Engineer: The target is a type II toxin-antitoxin system PemK/MazF family toxin from Actinomycetota: MVARGDIVWADLGAPAGRRPVCVLTRDAAISVLTAVTCAPITRTVRGIRSEVAVGTEEGLPEPCVINCDNLVTVPLGLLDAEPVGRVGAVGRARLDQVLRYALDIVW

The starting binder is a nanobody: EVKLVESGGGLVQPGGSLRLSCAASGSISSITTMGWYRQTPGKQRDLVADIIDDTETFYGDSVKGRFTISRDNTKNTVYLQMNSLKPEDTAVYYCYGQVKNKGYYWGQGTQVTVSS

This is the structural model for those sequences.
């Protein structure tokens, strides 16, 4: 079962196709849902505030970004069974701040 | 390999000022984002301020008007000018940097203590 912060390959269908995603749904909800909210990961780095830098420490073969402007809901059956990695505790602080910015959430 | 080294932390009285510096060194080609996070024991690391390139700044609500972020791209260095310091600003301050095509980096942290 995936957890929030996991990086896992997903089949997103055309045009995006197969790509890694970061799971965003809170852990407490994942066990009772059939789909989860994710942010896609891309090698195209724009250098903007809504991106979170990730790479080999998160199980990816090269530097990438989590695109927090393009959230998607992914059925669990379209996620690979095993994550390739996860965002660690320190990187989680960056992810949380970027999500607040991207969704305009005041905390 | 890229390293971020913070300096300028220390002990200061309430109402005082400190200036933090963070220099990036190593195999750097382009740093897009630099910034500062802080952490108190038992709490999450929170954004203090960041700057994208050298023009687009963001500040956390608790520091707006008191702190100023700036950066010198020729030295790959970011600065945090902290004025009107309060005991609530006591924390370990961490430098964050994103280097295009190399990923992200955190510094080791520098302690700021605001106390009488």
């Amino acid at each position: 079962m995936v957890a929030r912060g996991d990086i896992v390959w997903a089949d997103l269908g055309a045009p995006a196709g197969r790509r890694p995603v970061c799971v965003l749904t809170r852990d407490a909800a994942i066990s009772v849902l059939t789909a989860v909210t994710c942010a896609p990961i891309t090698r195209t780095v724009r250098g903007i505030r809504s991106e979170v830098a990730v790479g080999t420490e998160e199980g990816l073969p090269e530097p990438c970004v989590i695109n927090c402007d393009n959230l998607v809901t992914v059925p669990l059956g379209l996620l690979d069974a095993e994550p390739v990695g996860r965002v660690g505790a320190v990187g989680r602080a960056r992810l949380d701040q970027v999500l607040r910015y991207a969704l305009d959430i005041v905390w | 390999e890229v390293k971020l080294v913070e300096s300028g932390g220390g002990l200061v009285q309430p109402g005082g000022s400190l200036r933090l510096s963070c220099a990036a060194s190593g195999s750097i080609s382009s740093i897009t984002t630099m910034g500062w996070y802080r952490q108190t024991p038992g709490k999450q690391r929170d954004l203090v301020a960041d700057i994208i390139d050298d023009t687009e700044t963001f500040y956390g609500d608790s520091v707006k008007g008191r702190f100023t972020i700036s950066r010198d791209n020729t030295k790959n260095t970011v600065y945090l000018q902290m004025n009107s310091l309060k005991p609530e600003d006591t924390a370990v301050y961490y430098c964050y940097g994103q280097v295009k095509n190399k990923g992200y980096y955190w510094g080791q942290g520098t302690q700021v203590t605001v106390s009488s």

Where do they meet?

Analyst: The structures are computed, and every effect on binding comes from a calculated score rather than a measurement. Numbering is sequential along each chain, not by an antibody scheme.

The target offers a loop carrying Gly47, Ile48 and Arg49, a strand with Ala53 and Val54, and helical residues including Glu58, Val90, Arg94 and Gln97. The binder's CDR2 lies against the loop, with Asp50 forming salt bridges to both arginines. CDR1 touches Gly47, CDR3 reaches the strand, Glu58 and Arg94, and the framework covers Val90, Arg94 and Gln97. Each mutant is compared with the template, the best design so far.

Engineer: What does Ile52Asp/Gln98Glu do to the binder?

Analyst: It ranks far lower. In the template, Ile52 of CDR2 rests against target Ile48 and Arg49, and Gln98 of CDR3 against target Ala53. The mutant cannot be placed reliably, so its contacts are unknown, and neither new charge can be singled out.

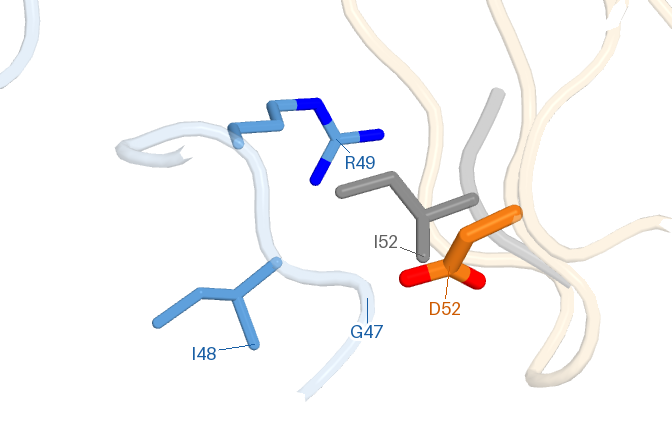
Ile52Asp is shown near target Gly47, Ile48 and Arg49, with the old side chain gray, the new one orange and target residues blue. Here and below, any dashes link polar atoms that lie close in one sampled model; the text goes by what most predictions agree on, which may be fewer bonds.

Engineer: And Tyr104Trp, in CDR3?

Analyst: It is predicted to bind far more weakly. Tyr104 lies across target Ala53, Val54 and Glu58 and hydrogen-bonds to Glu58. Tryptophan yields no dependable binding geometry; it is bulkier and lacks the hydroxyl, and either difference could matter.

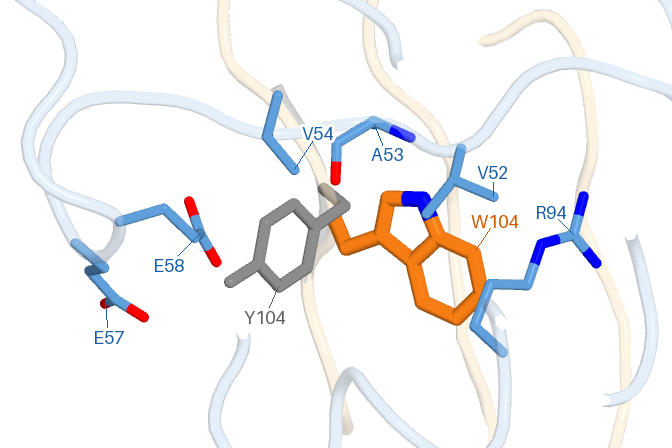
Tyr104Trp is overlaid on the template's pose beside target Ala53, Val54 and Glu58.

Engineer: How does Ile52Asp/Thr57Asp fare?

Analyst: It is far inferior by the score. Thr57 of CDR2 only grazes target Arg49, and the mutant's placement is uncertain. Acids near an arginine can look attractive, but Asp52 also gives up a hydrophobic contact with target Ile48. That is a possible cost, though the edits are not separated.

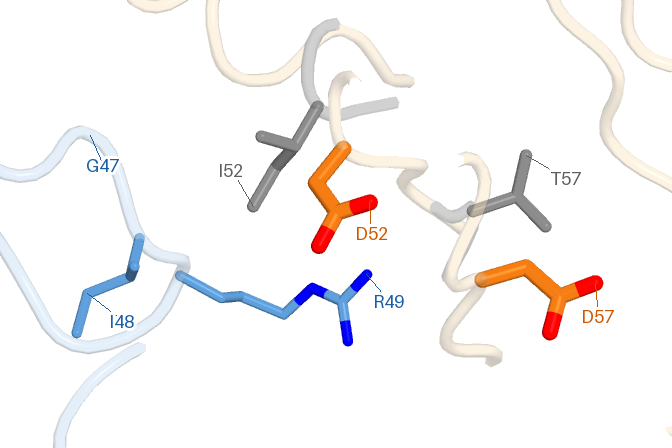
Ile52Asp/Thr57Asp appears with target Gly47, Ile48 and Arg49.

Engineer: What about Tyr104Asn?

Analyst: On this template it ranks far lower. Asparagine can form hydrogen bonds, but covers much less surface than the ring lying on target Ala53 and Val54. No trustworthy complex emerges, suggesting that the starting design depends on that coverage.

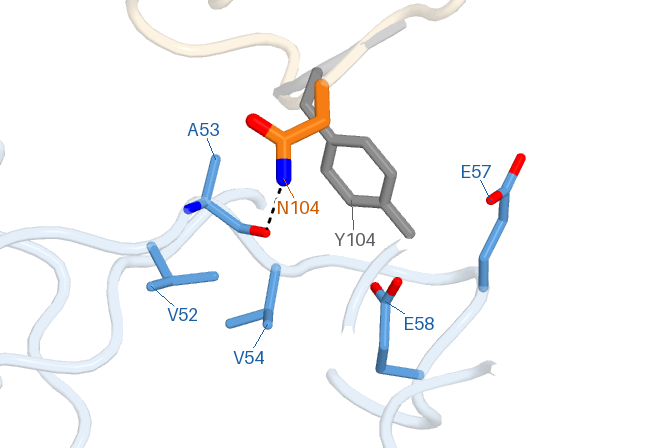
Tyr104Asn is drawn beside target Ala53, Val54 and Glu58.

Engineer: And the pair Ile51Phe/Tyr104Asn?

Analyst: The pair is predicted to be very harmful. Ile51 in CDR2 has no consistent contact with the target, and enlarging it does not make up for replacing the tyrosine. The binding mode is again unresolved.

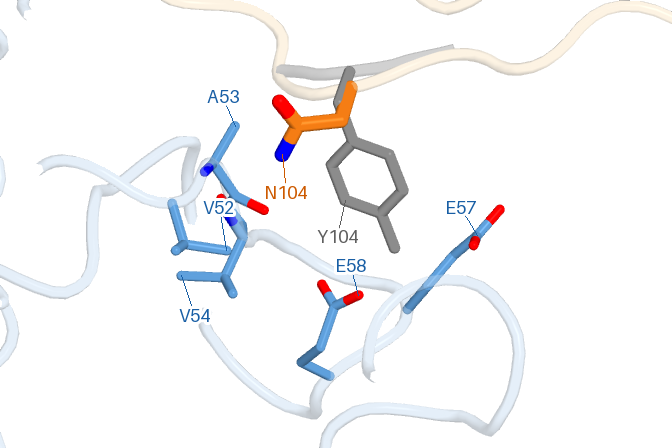
Tyr104Asn is superimposed on the template's pose near target Ala53, Val54 and Glu58.

Engineer: What does Ile51Phe do alone?

Analyst: It also ranks far lower, with no reliable docking. Target contacts do not explain this. The larger ring might disturb the nanobody's own packing and shift its neighbours Asp50 and Ile52.

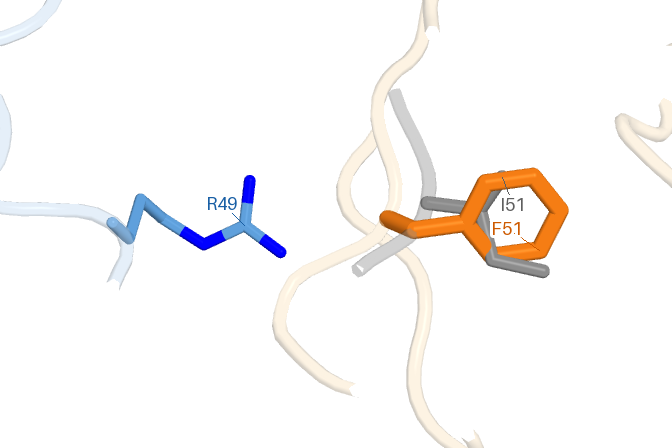
Ile51Phe is laid onto the template's pose with target Arg49.

Engineer: How about Tyr104Ile?

Analyst: Predicted binding is much weaker. Isoleucine is hydrophobic, but it branches close to the backbone and its side chain cannot hydrogen-bond to target Glu58. Those are plausible costs, although the model is too uncertain to show new contacts.

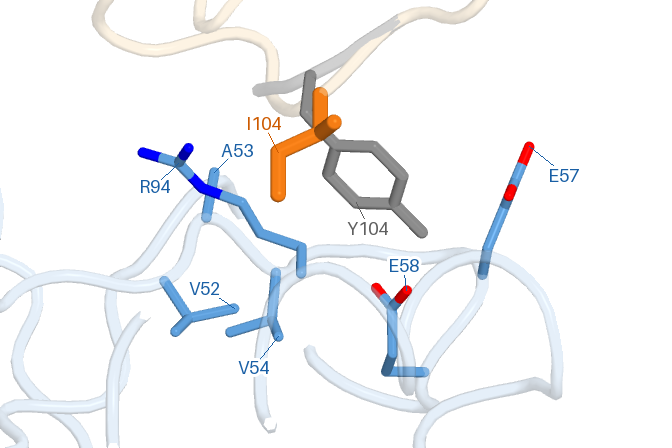
Tyr104Ile is overlaid on the template's pose among target Ala53, Val54, Glu58 and Arg94.

Engineer: And Tyr104Leu?

Analyst: This too is far inferior by the score, and its orientation is unsettled. Moving the branch point does not help, which suggests that hydrophobicity alone is insufficient where the target presents both a strand and the charged Glu58.

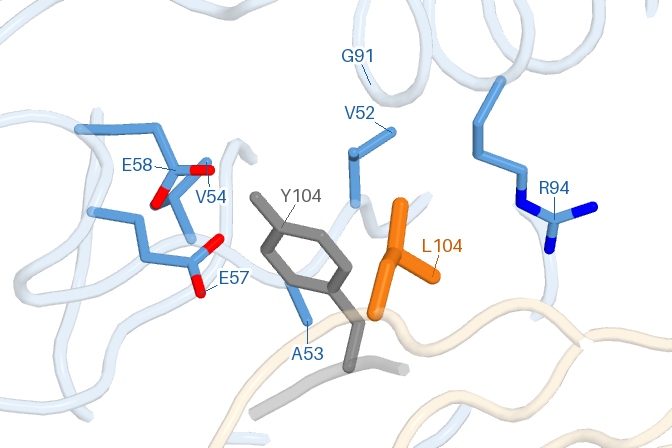
Tyr104Leu is shown with target Ala53, Val54, Glu58 and Arg94.

Engineer: What happens with Gln98Trp?

Analyst: The mutant ranks far lower. A slim polar side chain against target Ala53 becomes a large, rigid ring system, and no credible arrangement results. The position may lack room, need a polar tip, or both.

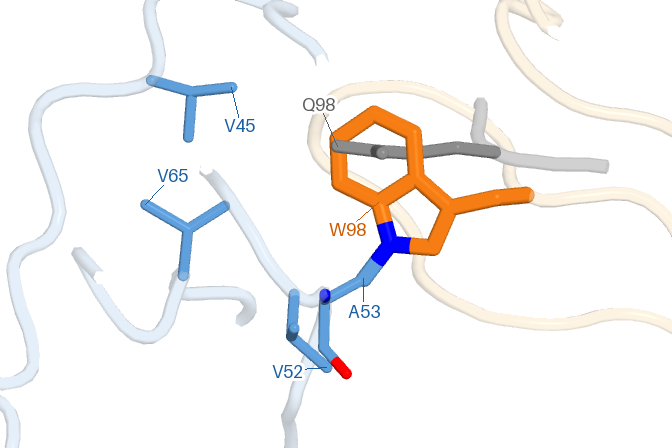
Gln98Trp appears among target Val45, Val52, Ala53 and Val65.

Engineer: What about Thr33Leu, in CDR1?

Analyst: It ranks higher and becomes the template. Thr33 only brushes target Arg94, while leucine brushes both Arg49 and Arg94. Elsewhere, binder Gln98 gains a hydrogen bond to Arg94. Since leucine's own contacts are light, the benefit may be indirect, with the longer nonpolar side chain helping to position that arginine.

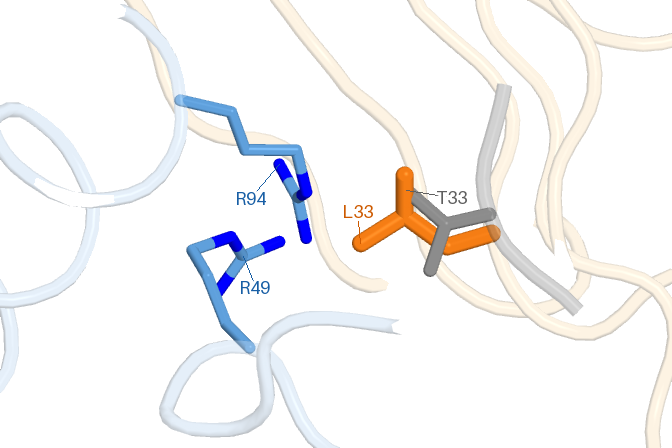
Thr33Leu is drawn with target Arg49 and Arg94.

Engineer: How does Tyr104Asn do on this template?

Analyst: It ranks lower, though the drop is less severe than before. Asn104 touches target Ala53 and hydrogen-bonds to its backbone, but the tyrosine's contacts with Val54 and Glu58 disappear. So does the bond from binder Gln98 to target Arg94. The new backbone bond apparently does not repay those losses.

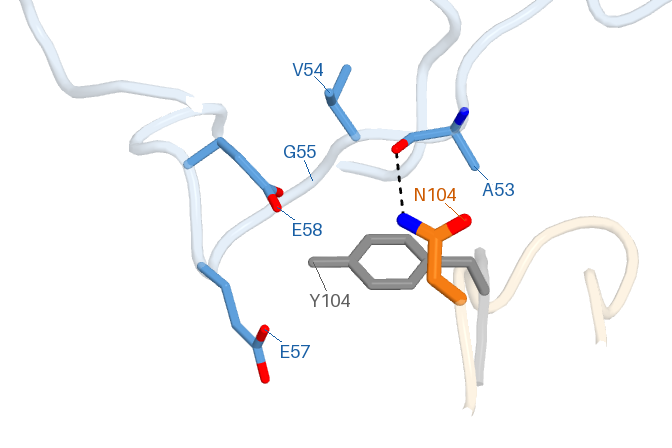
Tyr104Asn is shown by target Ala53, Val54, Gly55 and Glu58.

Engineer: And Leu33Tyr/Tyr104Glu?

Analyst: That mutant is predicted to bind much more weakly, and its position on the target is unclear. Tyr33 might crowd the arginines that leucine only skims, while Glu104 might repel target Glu58, formerly a hydrogen-bond partner. Either could be responsible.

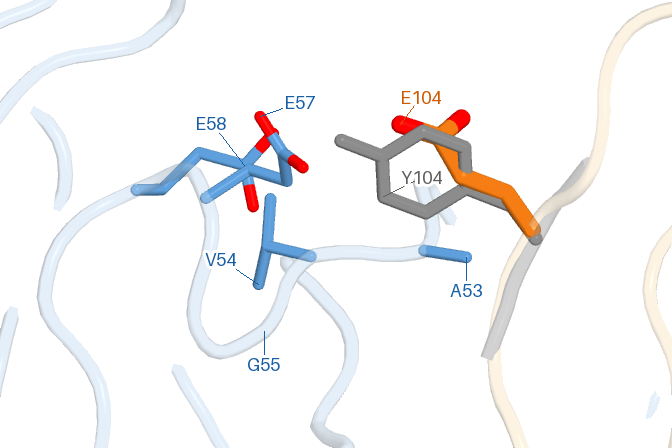
Tyr104Glu is superimposed on the template's pose beside target Ala53, Glu57 and Glu58.

Engineer: What does Ile52Leu do?

Analyst: It is predicted to be very harmful. Leucine matches isoleucine in size and hydrophobicity, yet the fit against target Ile48 and Arg49 gives way to an unreliable model. The exact branching may matter, so an edit that looks conservative need not be harmless.

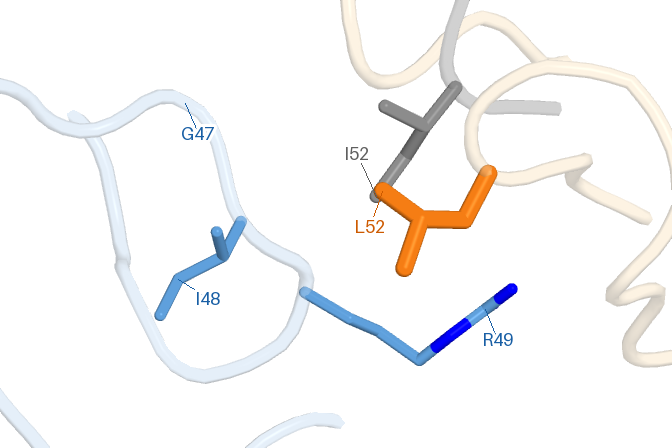
Ile52Leu appears beside target Gly47, Ile48 and Arg49.

Engineer: How about Asp50Gln/Glu56Ala, both in CDR2?

Analyst: It ranks far lower, without a well-defined complex. In this template Asp50 forms a salt bridge with target Arg49, and Glu56 makes a backbone hydrogen bond to the same residue. Removing two negative charges near an arginine probably hurts, but each edit's share is unknown.

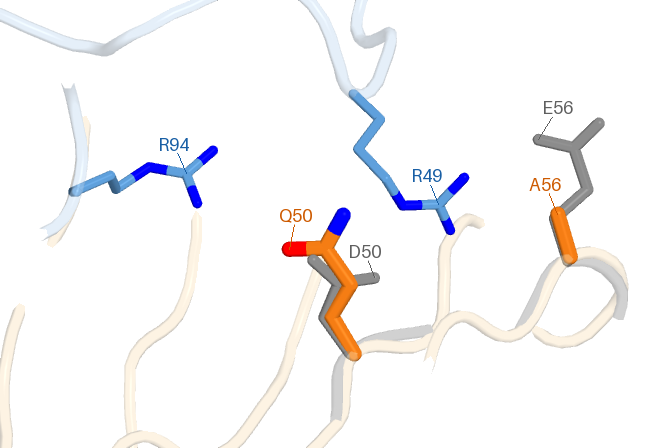
Asp50Gln/Glu56Ala is laid onto the template's pose with target Arg49 and Arg94.

Engineer: And Gln98Leu?

Analyst: By the score it is far inferior. Gln98 now both touches target Ala53 and hydrogen-bonds to Arg94. Leucine's side chain cannot make that bond, which may be why the mutant finds no convincing fit.

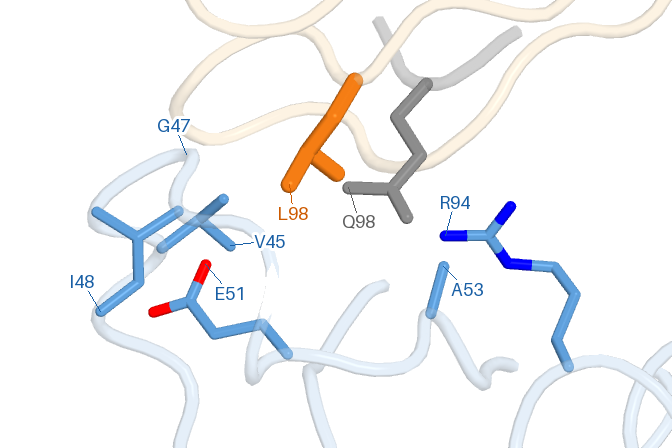
Gln98Leu is drawn near target Ile48, Glu51, Ala53 and Arg94.

Engineer: What about Gln98Glu?

Analyst: It is predicted to bind more tightly, and joins Thr33Leu in the template. Glutamate keeps the contact with target Ala53, and the hydrogen bond to Arg94 becomes a salt bridge. Nearly the same shape with a complementary charge is the likely advantage. This also casts suspicion on Ile52Asp in the first mutant, although the template differed there.

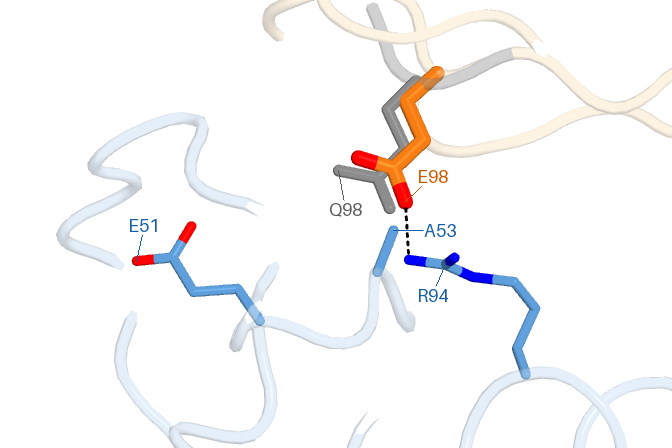
Gln98Glu is shown with target Glu51, Ala53 and Arg94.

Engineer: How does Lys102Ile fare, in CDR3?

Analyst: It ranks far lower and cannot be positioned with confidence. Lys102 makes only glancing contact with target Pro63, too little to explain the drop. A branched hydrophobic residue may suit the binder's loop poorly.

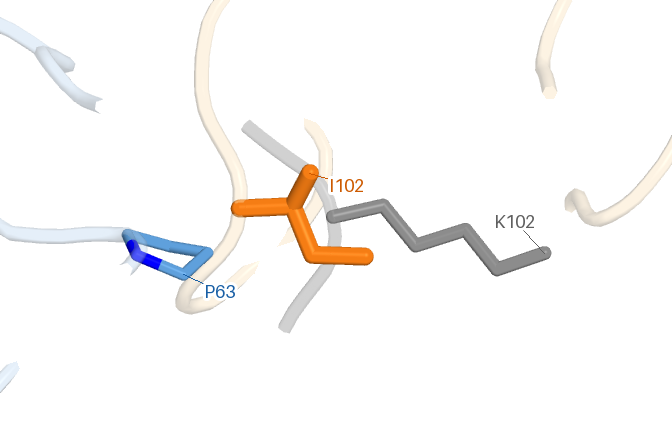
Lys102Ile is overlaid on the template's pose near target Pro63.

Engineer: And Asn101Gly/Tyr104Asn?

Analyst: The pair is superior by the score, and both edits enter the template. Binder position 101 only grazes target Pro63, before and after. Asn104 gives up the ring's packing but hydrogen-bonds to both target Glu58 and the backbone of Ala53. Binder Glu98 also gains a bond to that backbone, Leu33 settles against target Arg94, and Asp50 recovers the salt bridge to Arg94 that it had at the start.

Glycine's flexibility may let CDR3 seat the shorter side chain. However, Asn101Gly is never tested alone, and Glu98 is absent from the earlier Asn104 mutants, so the credit cannot be assigned.

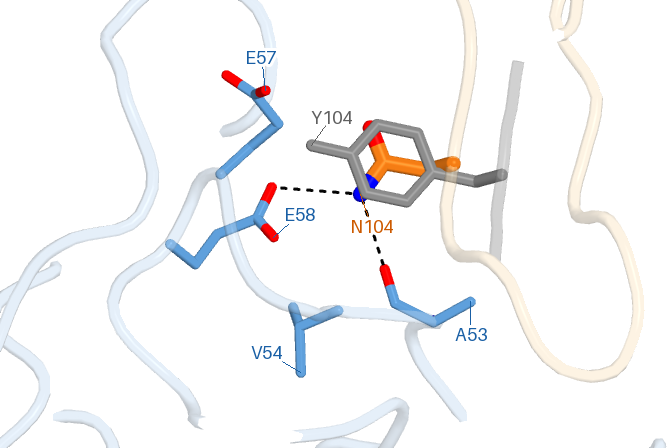
Tyr104Asn appears with target Ala53, Val54, Glu57 and Glu58.

Engineer: What does Asp50Leu do?

Analyst: Predicted binding becomes far weaker. Asp50 pairs with both target Arg49 and Arg94, whereas the leucine mutant has no dependable placement. A nonpolar side chain presumably leaves those positive charges poorly compensated.

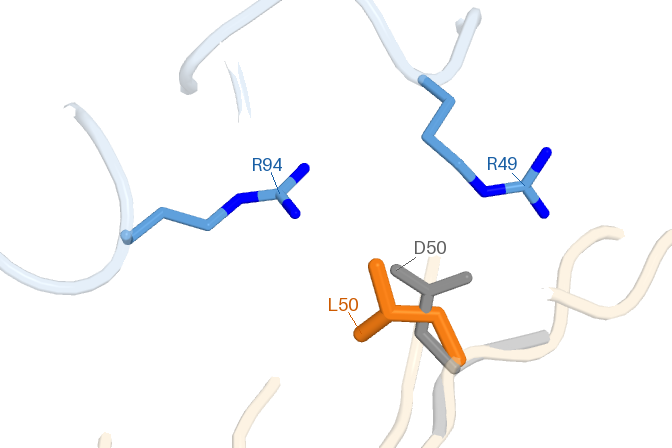
Asp50Leu is superimposed on the template's pose with target Arg49 and Arg94.

Engineer: Which design ranks highest overall?

Analyst: The one carrying Thr33Leu/Gln98Glu/Asn101Gly/Tyr104Asn. It ranks far higher than the start, and its interface is predicted with confidence. Its sequence is: EVKLVESGGGLVQPGGSLRLSCAASGSISSITLMGWYRQTPGKQRDLVADIIDDTETFYGDSVKGRFTISRDNTKNTVYLQMNSLKPEDTAVYYCYGEVKGKGNYWGQGTQVTVSS

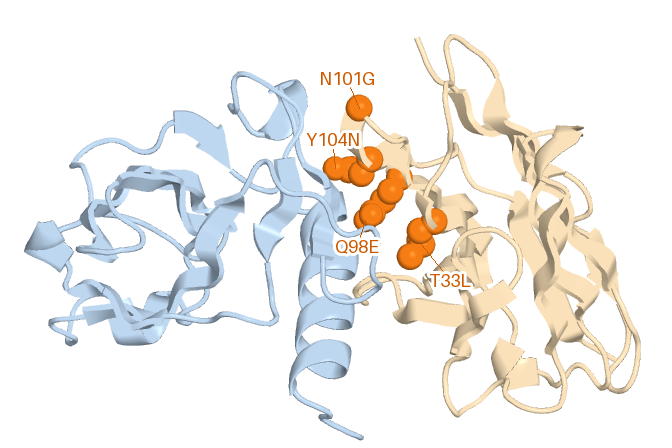
The whole final complex shows the target in pale blue and the binder in pale orange, with side chains that differ from the start as orange spheres.

Engineer: So what does this target want from a binder?

Analyst: The predictions favor well-placed acids facing its arginines: binder Asp50 for Arg49 and Arg94, and Glu98 for Arg94. Nonpolar and aromatic side chains surround those pairs. Binder Leu33 lies against target Arg94, Ile52 against Ile48 and Arg49, and Phe58 against Arg49 and Tyr101, while binder Tyr37 and Tyr96 hydrogen-bond to Arg94. The framework's Gln44, Arg45, Leu47 and Trp106 cover the helical surface, though no mutant tests them.

Near target Ala53 and Glu58, the predictions favor a neutral hydrogen-bonding side chain at binder position 104: tyrosine in the original loop, or asparagine alongside Leu33, Glu98 and Gly101. They disfavor removing the charge at 50, replacing Ile52, putting leucine or tryptophan at 98, and putting tryptophan, leucine or isoleucine at 104. They also warn against Ile51Phe and Lys102Ile, so a residue that hardly meets the target is not necessarily free to change.